User: The target is a Sorting nexin/Vps5-like C-terminal domain-containing protein from Strongyloidea, possibly just one domain of it.

Its sequence is: MKIRYLQKDLLYRRMRCLANYEAANKNLERARGRNKDIPKAETEQQEACKKFEDISALAKTELKDLKKRRVLAFKKNLADLADLEIKHAKAQIQVLNELIGRLKQQP

The starting design, an 82-residue minibinder, is: SFKDLSPSLQRSIRRILRKHALQMKADDIAMKASFDKLLKDMREEVEILEAHPEDTSEVKAIIRTIATLRKIVAGKIAAIVV

The predicted pose of the binder on its target:
């Protein structure tokens, strides 16, 4: 439960970083059109790009880890089901042996 | 036939079969609850995974498989007569 909220928060932060990156691109276009403040706009665009790339790499890693954990949980549930079916088959053999024993105790 | 057996033998056989049925039913109920929990967790997390459609196709296939297995276990529970 707590891990799911952290990953939703991470994806939300990535969307905010994307919006900031897009805004910085537009600001750089305007600075070039004015021929003013270009180095500052370039630096801000590069910083926004880097932040977006970093959060995107982190989000990719976290989603991969979430999928891996869910596949492992599925494999465990499958193994538990198989073990239960074996347990029930063994219990049925025991029941049949008890019934045979009771039937052989005929007066 | 079963009705030709002595009353004490009939009671003994019914006791053995009921004990076995109750244990199987309890075990299957617990197993179904495990699948229910996994289904709930995975379905709630599909929204997170849908940002990557290729990644979600495998997860959705797993969800369908779990739902099928859960139906099988539910059917086993319903078939157990106590």
């Amino acid at each position: 439960m707590k891990i799911r909220y952290l990953q939703k928060d991470l994806l939300y932060r990535r969307m905010r970083c994307l919006a900031n990156y897009e805004a910085a691109n537009k600001n750089l276009e305007r600075a070039r059109g004015r021929n003013k403040d270009i180095p500052k706009a370039e630096t801000e665009q590069q910083e926004a790009c880097k932040k977006f790339e970093d959060i995107s790499a982190l989000a990719k890693t976290e989603l991969k880890d979430l999928k891996k954990r869910r596949v492992l949980a599925f494999k465990k549930n499958l193994a538990d089901l198989a073990d239960l079916e074996i347990k029930h088959a063994k219990a049925q053999i025991q029941v049949l042996n008890e019934l045979i024993g009771r039937l052989k105790q005929q007066p | 036939s079963f009705k030709d057996l002595s009353p004490s033998l009939q009671r003994s056989i019914r006791r053995i079969l009921r004990k076995h049925a109750l244990q199987m039913k309890a075990d299957d109920i617990a197993m179904k609850a495990s699948f229910d929990k996994l289904l709930k967790d995975m379905r709630e997390e599909v929204e997170i995974l849908e940002a990557h459609p290729e990644d979600t196709s495998e997860v959705k296939a797993i969800i369908r498989t779990i739902a099928t297995l859960r139906k099988i276990v539910a059917g086993k529970i319903a078939a157990i007569v106590v």

What is the site like?

Advisor: It is a long, mostly helical surface where hydrophobic target residues such as F74, L81 and L99 lie among charged ones such as R70, E85 and K87. The binder's first helix runs along it, and its second helix adds contacts. All structures and binding effects here are computed, not measured.

User: Taking the start as the working design, what does F to Y at binder position 35 do?

Advisor: It is predicted to weaken binding greatly. F35, in the first helix, rests against target N77 and L81, while the mutant cannot be placed reliably. The added hydroxyl may be hard to accommodate there.

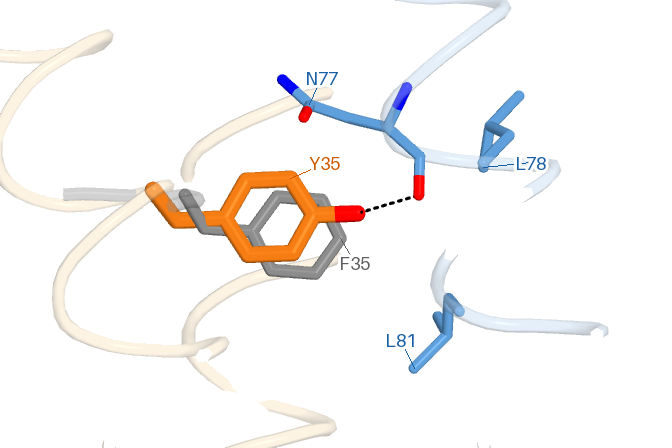
F to Y at position 35, with the old side chain gray, the new one orange, and target N77, L78 and L81 blue. Each close-up shows one of several predicted models, with close polar atoms joined by dashes; a bond that most other predictions lack is treated as absent in the text.

User: What about H to V at position 20 with M to R at position 31?

Advisor: This mutant ranks far lower. In the first helix, H20 touches target A91 and V95, and M31 meets target D80, L81 and L84. No dependable arrangement emerges afterward. A charge among leucines could be costly, but either change may be responsible.

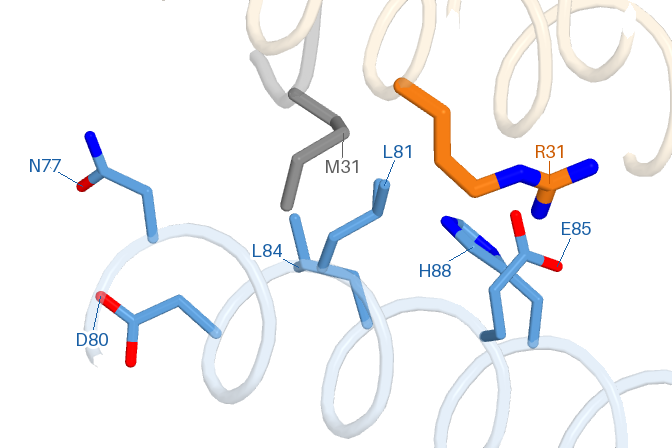
M to R at position 31, with target D80, L81 and L84.

User: And D to N at position 27?

Advisor: The calculation strongly disfavors it. D27, also in the first helix, touches target L84, forms a salt bridge with K87 and hydrogen bonds to H88. The mutant's placement is uncertain, but asparagine is similar in size, which suggests that the lost charge matters.

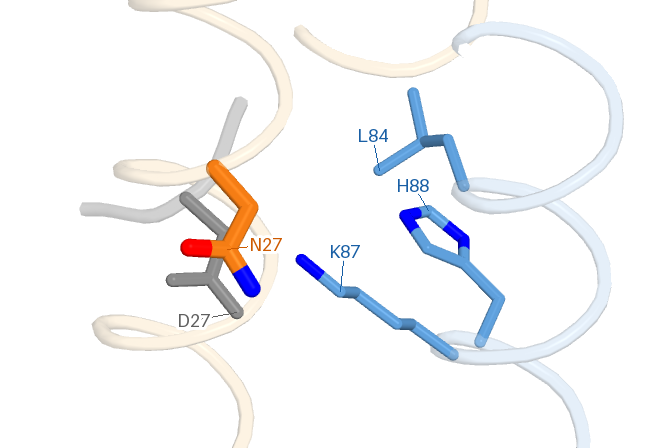
D to N at position 27, with target L84, K87 and H88.

User: How does E to R at position 45 fare?

Advisor: It is predicted to bind much worse. E45, late in the first helix, lies against target L66 and pairs with R70. The mutant has no trustworthy pose, plausibly because attraction to that arginine becomes repulsion.

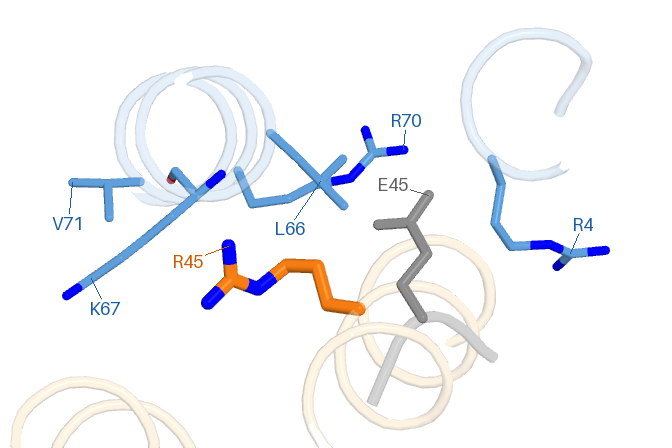
E to R at position 45, overlaid on the earlier pose, with target R4, L66 and R70.

User: What about S to Y at position 12?

Advisor: The ranking is about level, so serine stays. Early in the first helix, it hydrogen bonds to target R102. Tyrosine instead leans on target L99 and R102, and binder L9 reaches target L103. The packing may offset the lost bond.

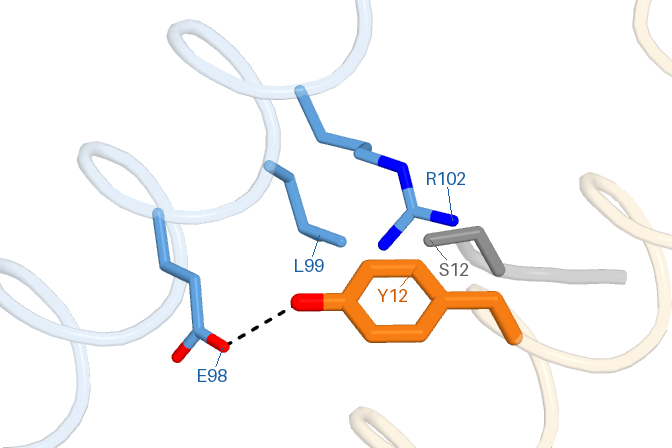
S to Y at position 12, with target E98, L99 and R102.

User: And H to Y at position 20?

Advisor: Predicted binding is essentially unchanged, and histidine stays. Tyrosine keeps the contacts with target A91 and V95 and adds a hydrogen bond to Q92, while binder L9 again reaches target L103. Extra contacts need not bring an advantage.

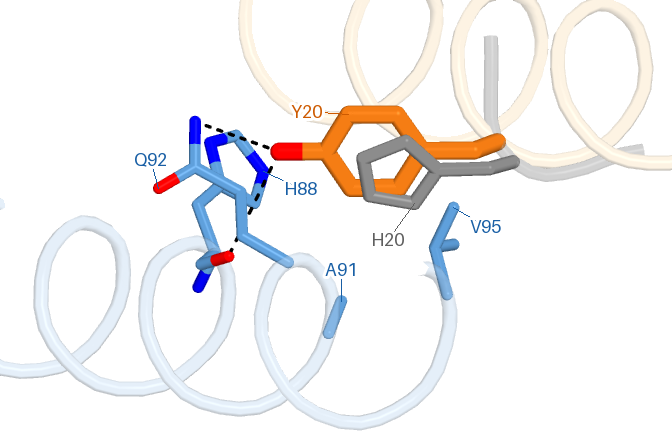
H to Y at position 20, with target A91, Q92 and V95.

User: What does E to H at position 45 do?

Advisor: It ranks lower. Histidine touches target L66 and R70 but loses the salt bridge, the likely cost. Elsewhere, binder E54 pairs with target R14, and binder L69 replaces I62 and I66 against target F74.

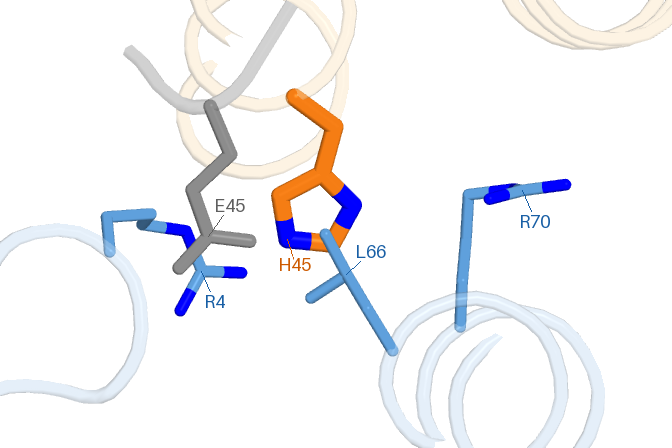
E to H at position 45, with target R4, L66 and R70.

User: How about M to Q at position 31 with A to K at position 51?

Advisor: Together they are predicted to weaken binding. Glutamine keeps methionine's target neighbors, D80, L81 and L84, and position 51, ending the first helix, makes no lasting contact either way. A polar amide may suit the leucines less well, though the two changes are not separated.

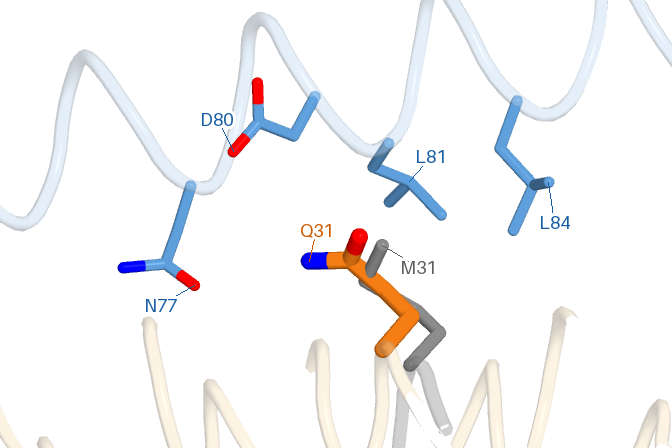
M to Q at position 31, with target N77, D80, L81 and L84.

User: And D to F at position 27?

Advisor: That ranks far lower, with no reliably modelled complex. Phenylalanine can supply neither the salt bridge to target K87 nor the hydrogen bond to H88, and its bulk may add to the problem.

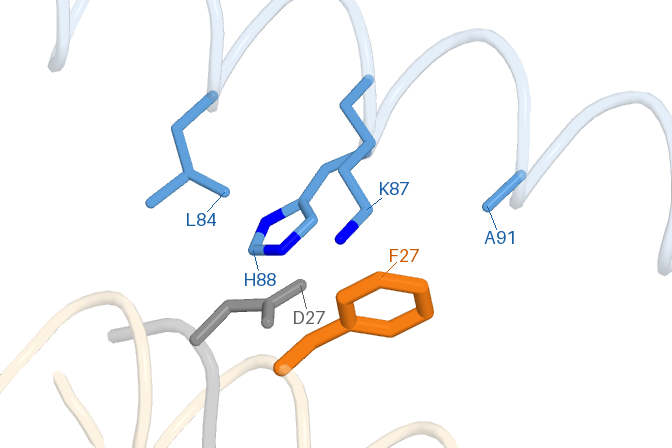
D to F at position 27, overlaid on the earlier pose, with target L84, K87 and H88.

User: What about E to Q at position 58 with V to I at position 59?

Advisor: This mutant is predicted to bind better and becomes the working design. Both positions are in the second helix. Glutamine gives up glutamate's salt bridge to target K67 and only grazes V71, while isoleucine, like valine, rests against target K67. These contacts do not explain the gain, and neither change can be credited alone.

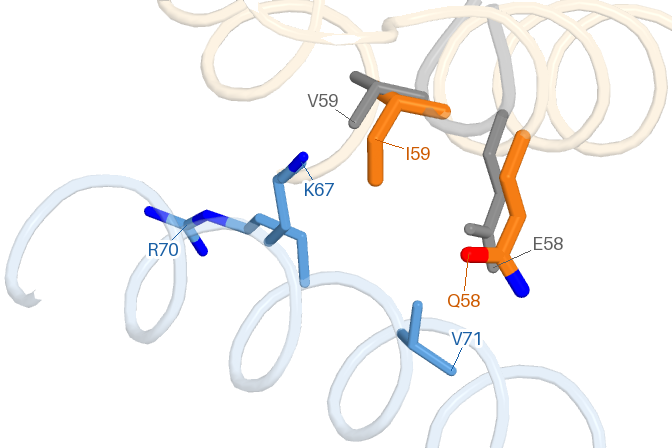
E to Q at position 58 and V to I at position 59, with target K67, R70 and V71.

User: How does V to W at position 73 fare?

Advisor: The calculation disfavors it. This second-helix valine hardly reaches target L81. Tryptophan does press against it, but binder F35 loses its contacts with target N77 and L81. The large ring seems to displace useful packing, despite new contacts elsewhere.

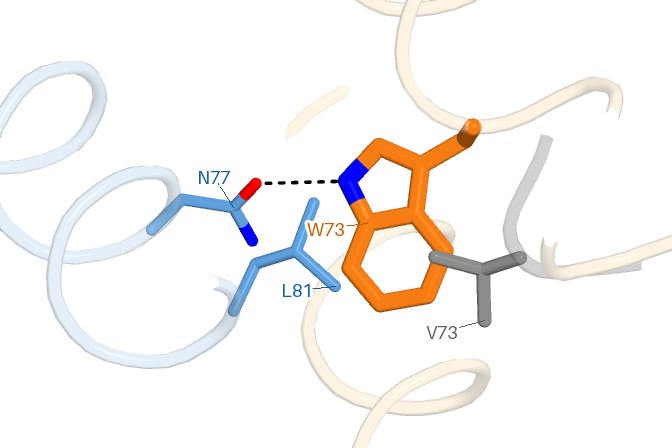
V to W at position 73, with the old binder overlaid on the new pose beside target N77 and L81.

User: And D to E at position 27?

Advisor: It ranks about the same, so aspartate stays. Glutamate preserves the salt bridge to target K87 and the hydrogen bond to H88. Alongside the asparagine and phenylalanine mutants, this suggests that charge matters more than exact length.

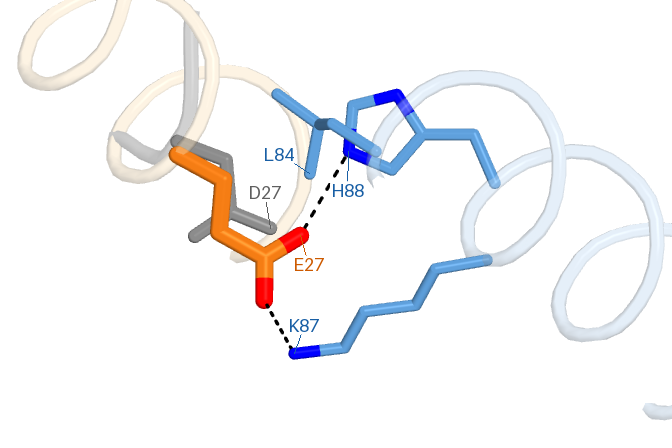
D to E at position 27, with target L84, K87 and H88.

User: What about E to V at position 45?

Advisor: Predicted binding falls sharply. In the working design, E45 touches target L66 and pairs with both R4 and R70, whereas the mutant has no convincing placement. Valine, histidine and arginine all remove the negative charge, probably their shared fault.

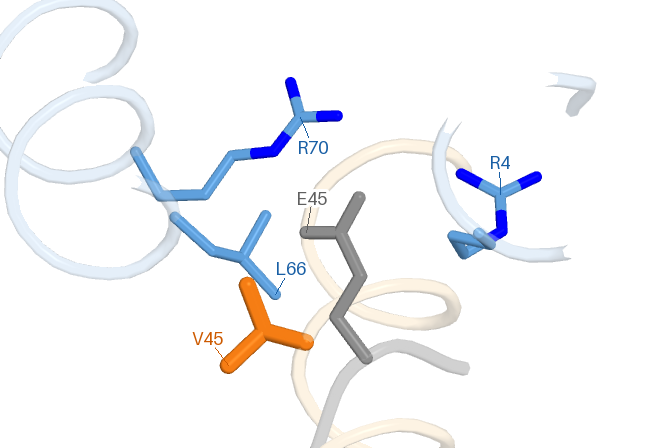
E to V at position 45, overlaid on the earlier pose, with target R4, L66 and R70.

User: What does D to Y at position 28 do?

Advisor: It is predicted to strengthen binding and joins the working design. The first-helix aspartate sits near the like charge of target E85. Tyrosine lies against target L84, E85 and H88 and hydrogen bonds to the latter two, apparently replacing repulsion with a good fit. Farther away, binder H52 gains contacts with target L11, Y12 and M15, while some contacts with target R4 and A73 disappear.

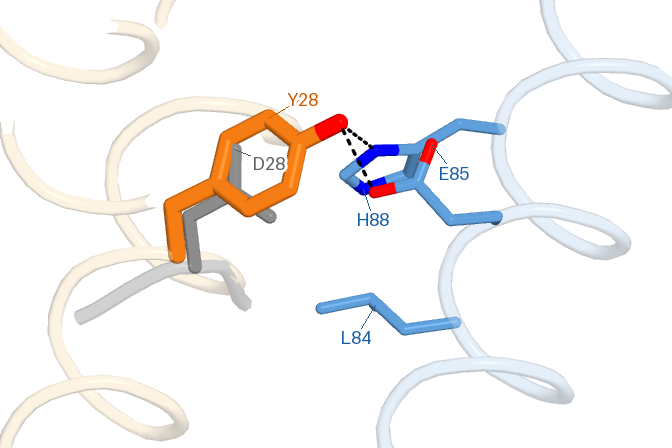
D to Y at position 28, with target L84, E85 and H88.

User: And K to E at position 76?

Advisor: The mutant is predicted to bind worse. The second-helix lysine only brushes target E85, and glutamate makes no persistent contact. Binder H52 also loses its new contacts. An acid near target E85 may be unwelcome, though the evidence is indirect.

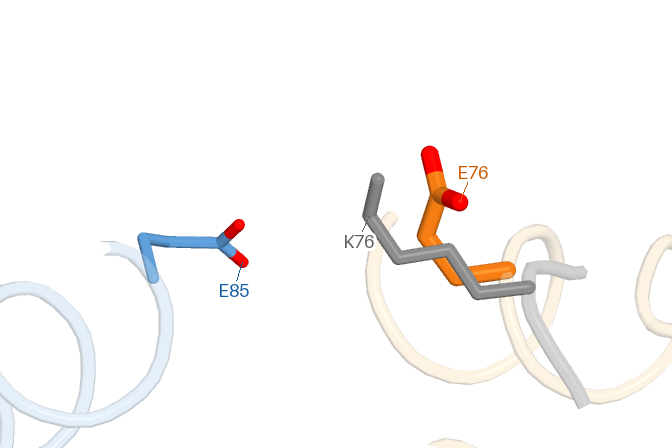
K to E at position 76, with target E85.

User: How about I to F at position 62?

Advisor: The calculation favors it, and it enters the working design. Isoleucine, in the second helix, meets target R70 and F74. Phenylalanine keeps both and adds V71, so the broader ring may cover this patch more fully. Binder E44 also gains a salt bridge to target K8.

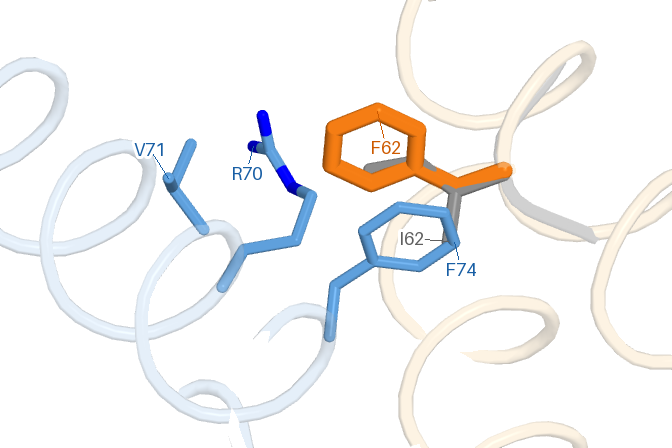
I to F at position 62, with target R70, V71 and F74.

User: And M to R at position 24?

Advisor: The ranking scarcely moves, so methionine stays. Both side chains reach from the first helix to target H88, suggesting that either long chain can provide this contact.

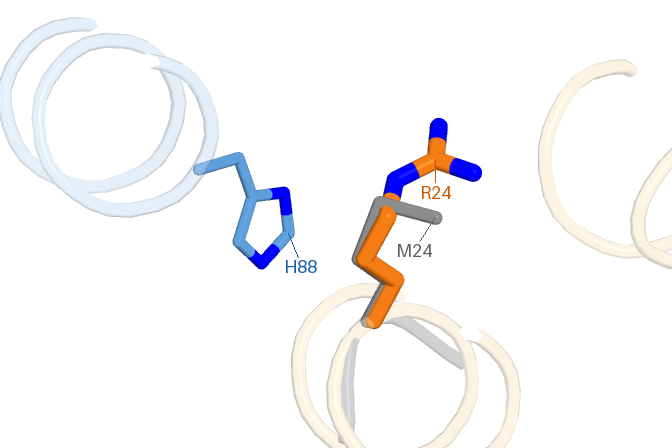
M to R at position 24, with target H88.

User: Which design ranks highest overall?

Advisor: The one combining D to Y at position 28, E to Q at position 58, V to I at position 59 and I to F at position 62. It is predicted to bind far better than the start, with a confidently modelled interface.

Its sequence is: SFKDLSPSLQRSIRRILRKHALQMKADYIAMKASFDKLLKDMREEVEILEAHPEDTSQIKAFIRTIATLRKIVAGKIAAIVV

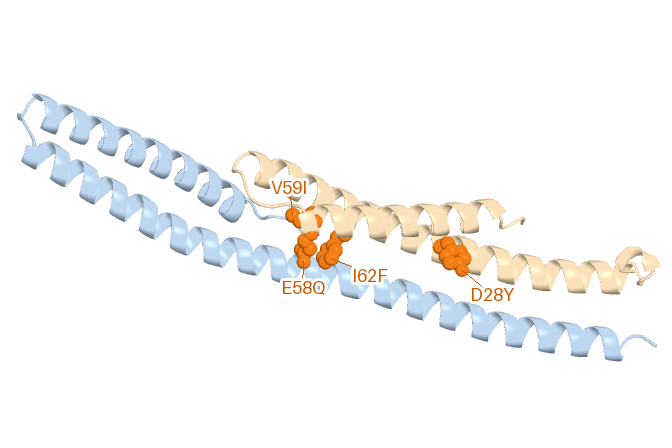
The whole final complex, with the target pale blue, the binder pale orange and the side chains that differ from the start as orange spheres.

User: What does this target want from a binder?

Advisor: The predictions favor acids at binder positions 27 and 45, facing target K87 and R70 respectively, with either aspartate or glutamate serving at 27. They also favor well-placed rings: phenylalanine at 35 against target L81, tyrosine at 28 beside target E85 and H88, and phenylalanine at 62 over target V71 and F74. Binder Q58 and I59 are favored as a pair. Methionine at 31 looks worth keeping, though that rests on double mutants. Positions 12 and 20 tolerate tyrosine, and 24 tolerates arginine, without gain.

The predictions argue against removing the charge at 27 or 45, placing acids at 28 or 76 near target E85, adding a hydroxyl to binder F35, or crowding that ring with tryptophan at 73.